The target is the cystatin fetuin-A-type domain of antihemorrhagic factor cHLP-A from Gloydius brevicauda: RNCPKCPILLPPNDPHVVDSVEYVLNKHNEKLSGHVYEVLEISRGQHKYEPEAFYVEFAIVEVNCTAQEARDGHHQCHPYTAGEDHIAFCRATVFRSHASLEKPKDENFESDCV

The starting binder is an antibody Fv: VH: QVQLVQSGAEVKKPGSSVKVSCKASGGIRRFGTIHWVRQAPGQGLEWMGIIVPVFGSAYYNQRFKGRVTITADESTSTAYMELSSLRSEDTAVYYCARLLVWVRIKGLRDVWGQGTLVTVSS VL: DIVMTQTPLSLSVTPGQPASISCRSSQSLLSGYGNTDLHWYLQKPGQSPQLLIYEVSNRASGVPDRFSGSGSGTDFTLKISRVEAEDVGVYYCMQRFQWPLTFGQGTKLEIK

The site centres on strands that mix hydrophobic residues (L40, I87, F89, V114) with charged ones (E41, R44, E57). It also takes in loop residues L9 to D14 and P79 to E84, and the helical residues P15, V18 and E22. Target residues carry no prefix, while H: and L: mark the binder's heavy and light chains, each numbered sequentially. All structures and binding effects described here are computed, and none is an experimental finding.

## Step 1: H:R29K/H:W102N

With H:R29K/H:W102N, predicted affinity falls below that of the starting design. One substitution keeps a positive charge in CDR-H1, and the other replaces a large CDR-H3 aromatic with a small amide. Neither design can be placed reliably on the target, so contacts cannot explain the loss.

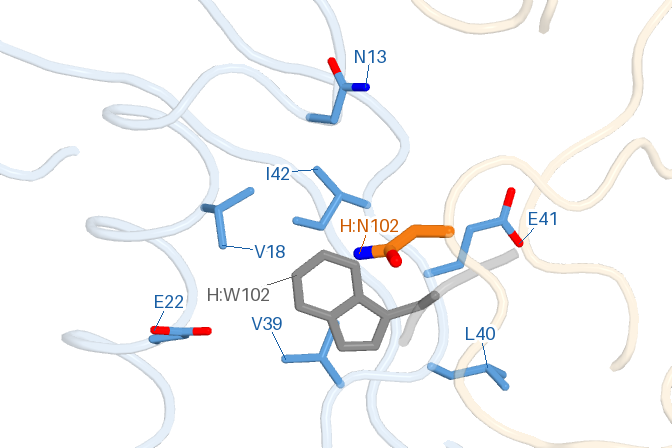
H:W102N near target V18, V39 and I42, with the old side chain in gray, the new in orange and target residues in blue. These views use one predicted model apiece and draw its polar contacts as dashes; only those that persist from model to model count as bonds in the text.

## Step 2: H:W102L/L:D37Q

Should H:W102L/L:D37Q be adopted, the target is expected to be held more weakly. The tryptophan becomes aliphatic and CDR-L1 loses a negative charge, but the binding mode remains uncertain. The starting design stays.

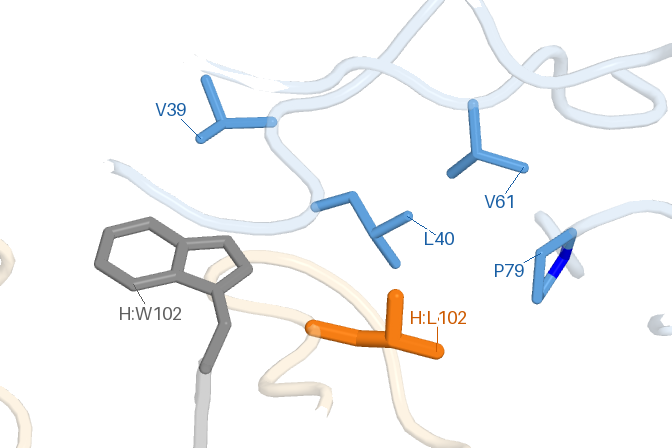
H:W102L near target V39, L40, V61 and P79, with the old binder superposed on the new pose.

## Step 3: H:R30Y/H:Y59L

What H:R30Y/H:Y59L does to predicted binding is strengthen it greatly, and a credible pose emerges. H:L59 in CDR-H2 rests against target L9, a natural hydrophobic pairing, while H:Y30 in CDR-H1 only grazes I87. Their contributions cannot be separated, and both enter the best design so far.

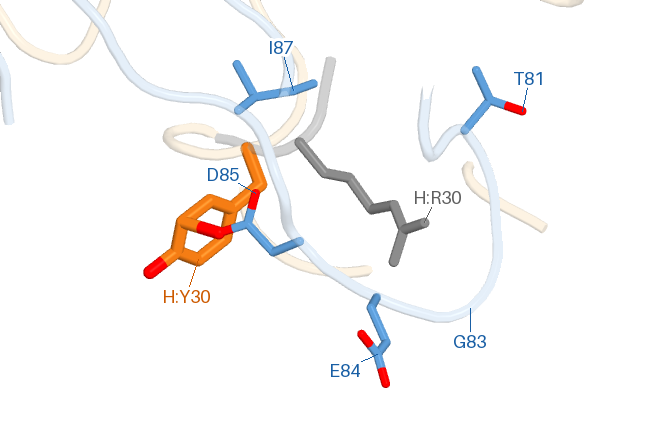
H:R30Y beside target T81, G83, E84 and I87.

## Step 4: H:V52N/H:S57T

H:V52N/H:S57T is predicted to give a better binder, and both substitutions are kept. H:V52 merely brushes S43 and E57, whereas the asparagine hydrogen-bonds to E57 and lies against F89. H:T57 preserves the serine's hydrogen bond to E57 and adds packing against it. Nearby, H:P53 gains contact with F89 and H:F55 with V114. A plausible reading is that this glutamate favors compact hydrogen-bond donors around it.

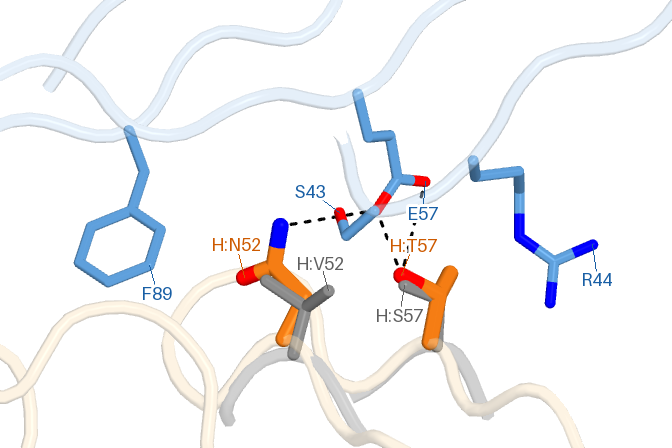
H:V52N/H:S57T with target S43, R44, E57 and F89.

## Step 5: H:G32L/L:S31D

Under H:G32L/L:S31D, computed affinity improves over the best design so far, and the pair is carried forward. Glycine scarcely reaches L40, I87 and F89, while leucine settles against L40, E41 and I87, probably filling a largely hydrophobic gap. L:D31 gives up the serine's faint contact with N13, and its role is unclear.

In CDR-H3, H:R104 gains packing with V39 and a backbone-to-backbone hydrogen bond with L40, and H:W102 exchanges V39 for P12. Meanwhile H:P53 leaves F89.

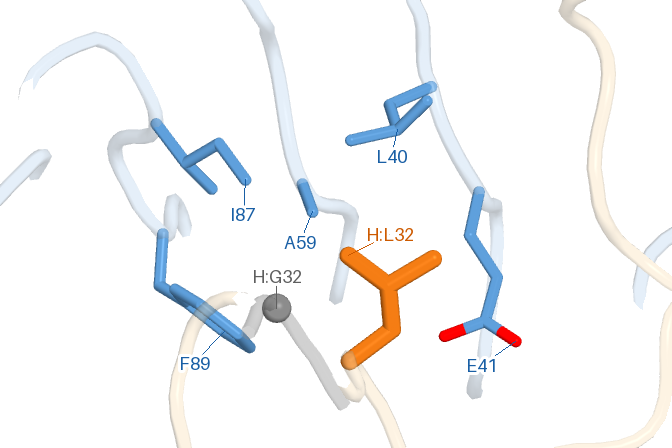
H:G32L among target L40, E41, I87 and F89.

## Step 6: H:Y30K/H:R104H

With H:Y30K/H:R104H, modelled affinity worsens slightly, and the pair is set aside. Lysine lies against G83 and E84, where tyrosine meets A82 and G83. Histidine only skims V39, losing the arginine's salt bridge to E22, its packing and its backbone bond with L40. Elsewhere, hydrogen bonds to E84 and N13 disappear, though new packing against I42 and N13 may soften the cost.

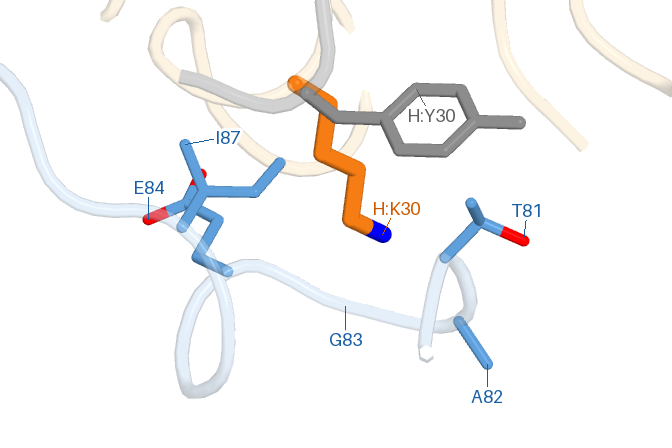
H:Y30K beside target A82, G83 and E84.

## Step 7: H:R29V/H:Y30R

If H:R29V/H:Y30R is adopted, the predicted hold on the target weakens, so it is not kept. H:R29 lies along E84 and F89, bonding to E84 through its own backbone and also to the backbone of V114. Valine makes no lasting contact. H:R30 trades the tyrosine's packing for a salt bridge with E84, while H:L32 and H:N52 lose packing on the strands. The new charge pair, even with added contacts from H:I28 and H:F31, apparently cannot compensate.

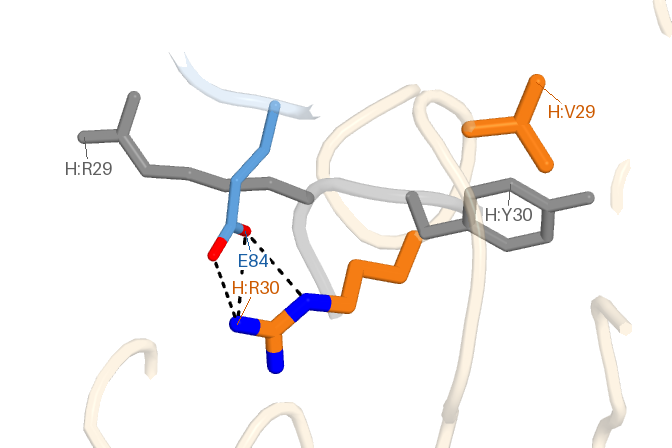
H:R29V/H:Y30R near target E84, with the old binder superposed on the new pose.

## Step 8: H:G26N/H:L99Y

H:G26N/H:L99Y leaves computed binding about as it is and is not retained. Both positions seem marginal: H:N26 loses the glycine's glancing contact with E84, and H:Y99 only brushes L40 and E41, much as leucine brushes E41. H:R29 shifts from E84 to a salt bridge with D85, perhaps an even exchange.

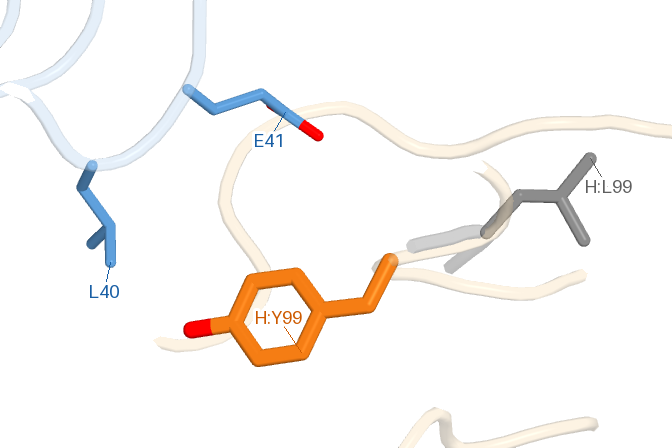
H:L99Y near target L40 and E41.

## Step 9: H:N52L/L:N35Y

H:N52L/L:N35Y is modelled as a worse binder and is dropped. Leucine still contacts E57 and F89 but cannot supply the asparagine's hydrogen bond, and neither residue at L:35 steadily engages the target. A nonpolar group beside the carboxylate is a likely cost. However, H:R104 also loses its backbone bond with L40 while new bonds form to T81 and E41, so the cause is not isolated.

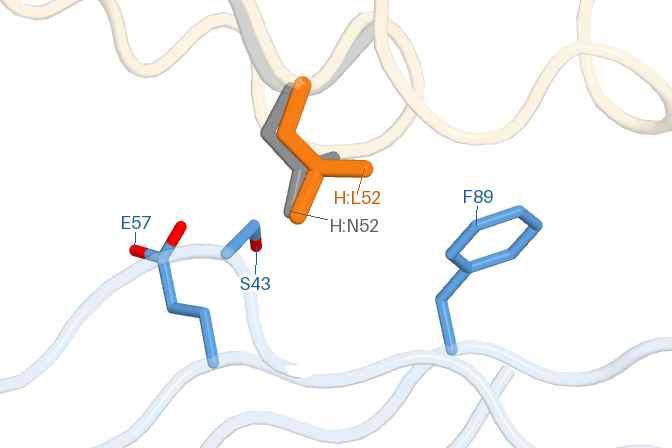
H:N52L with target S43, E57 and F89.

## Step 10: H:T57H/H:L59W

Under H:T57H/H:L59W, predicted affinity is diminished against the best design so far, which stands. Histidine keeps the threonine's hydrogen bond to E57 and also reaches R44, while tryptophan abandons the leucine's partner L9 for S43 and R44. Between them, H:A58 loses its backbone hydrogen bond to R44, suggesting that the bulkier pair displaces this stretch of CDR-H2.

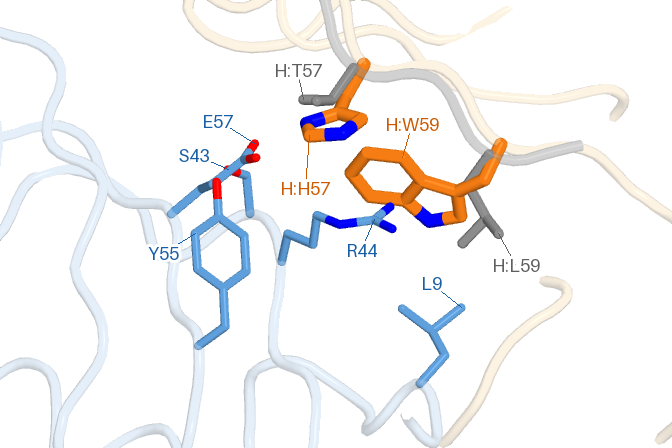
H:T57H/H:L59W with target L9, S43, R44 and E57.

## Step 11: H:T33S/L:Y33F

With H:T33S/L:Y33F, predicted affinity is roughly maintained, and the best design so far is unchanged. Serine loses the threonine's packing against E41 but keeps both hydrogen bonds to it. Phenylalanine keeps the tyrosine's contact with P15 and adds V18. The hydroxyl at H:33 and the ring at L:33 may be the features that matter.

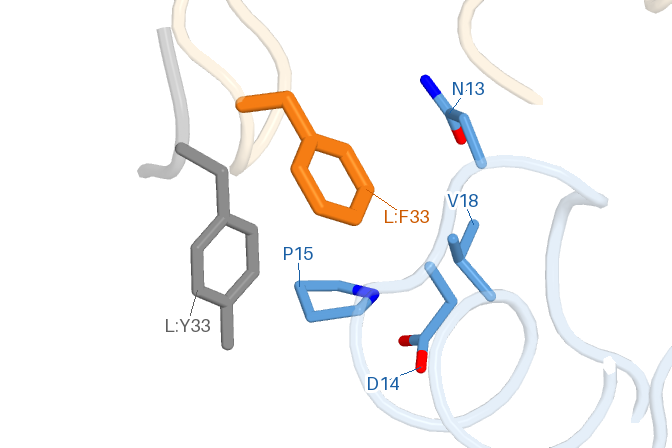
L:Y33F near target P15 and V18, with the old binder superposed on the new pose.

## Step 12: H:R104H/L:D37Q

Should H:R104H/L:D37Q be adopted, the target is expected to be held about equally tightly, and the pair is not taken up. Histidine again forfeits the E22 salt bridge and the backbone bond with L40, and glutamine loses the aspartate's hydrogen bond to N13. New hydrogen bonds from H:Y30 to T81 and H:V101 to E41, with H:L108 against L40, may compensate. The lost interactions therefore appear replaceable.

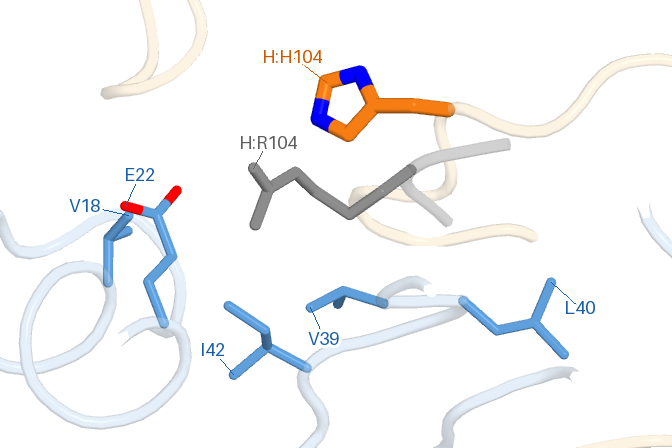
H:R104H with target E22, V39 and L40.

## Step 13: H:Y30R/H:I105V

H:Y30R/H:I105V does little to modelled binding and is not carried forward. In place of the tyrosine's packing with A82 and G83, arginine both touches and hydrogen-bonds to A82 and E84. Valine keeps the isoleucine's contact with L40 but not P79. This tolerance of H:R30 points to H:R29V as the likelier liability in step 7, though neither is tested alone.

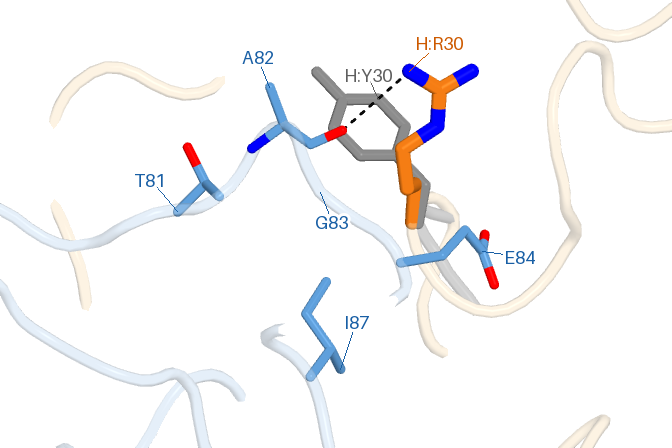
H:Y30R beside target A82, G83 and E84.

## Step 14: H:I105F/L:R96S

H:I105F/L:R96S is computed to be a poorer binder and is discarded. Isoleucine sits against L40 and P79, whereas phenylalanine finds no stable partner, and L:96 exchanges a faint contact with N13 for one with L9. The ring may be too large for this space, but the whole pose changes, making a local explanation uncertain.

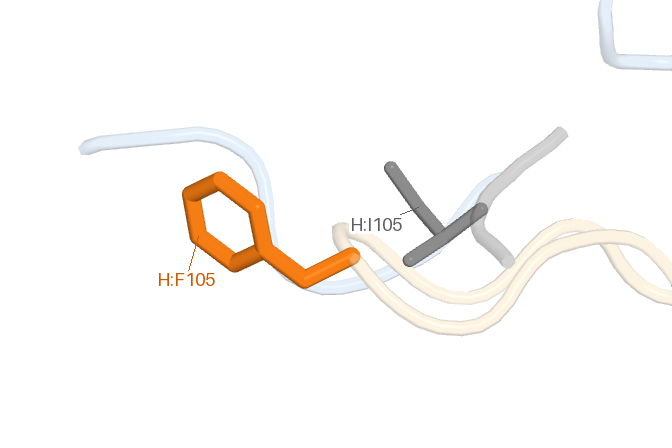
H:I105F with the old binder superposed on the new pose and no target residue close enough to draw.

## The resulting design and the target's preferences

The best design overall comes from step 5 and carries H:R30Y/H:G32L/H:V52N/H:S57T/H:Y59L/L:S31D. It has a confidently modelled interface and is predicted to bind far better than the start.

Its sequence is: VH: QVQLVQSGAEVKKPGSSVKVSCKASGGIRYFLTIHWVRQAPGQGLEWMGIINPVFGTALYNQRFKGRVTITADESTSTAYMELSSLRSEDTAVYYCARLLVWVRIKGLRDVWGQGTLVTVSS VL: DIVMTQTPLSLSVTPGQPASISCRSSQSLLDGYGNTDLHWYLQKPGQSPQLLIYEVSNRASGVPDRFSGSGSGTDFTLKISRVEAEDVGVYYCMQRFQWPLTFGQGTKLEIK

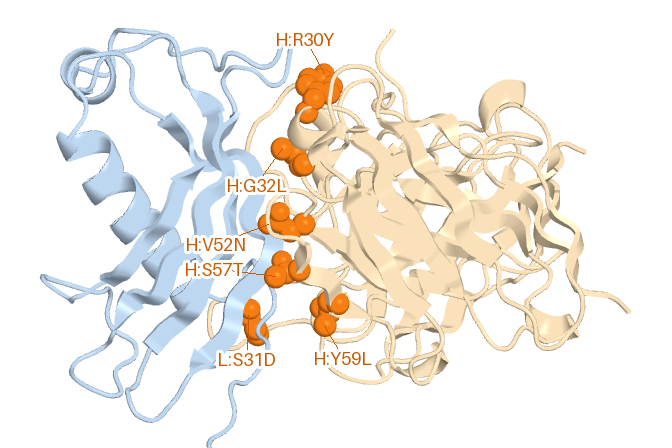
The whole final complex, with the target in pale blue, the binder in pale orange and the substituted side chains as orange spheres.

The predictions favor an interface carried mainly by the heavy chain, with compact hydrogen-bond donors facing the strand glutamates: threonine or serine at H:33 for E41, and H:N52 and H:T57 for E57. Around these they favor moderate aliphatic side chains, with H:L32 against L40 and I87, H:L59 against L9, and isoleucine or valine at H:105 against L40. H:R29, H:F55 and H:W102 appear worth preserving, while H:30 accepts tyrosine or arginine and H:104 shows some latitude.

The predictions disfavor valine at H:29, a nonpolar H:52, bulky rings at H:57 and H:59 together, and phenylalanine at H:105. Because every substitution is tested in a pair, these single-position preferences remain inferences.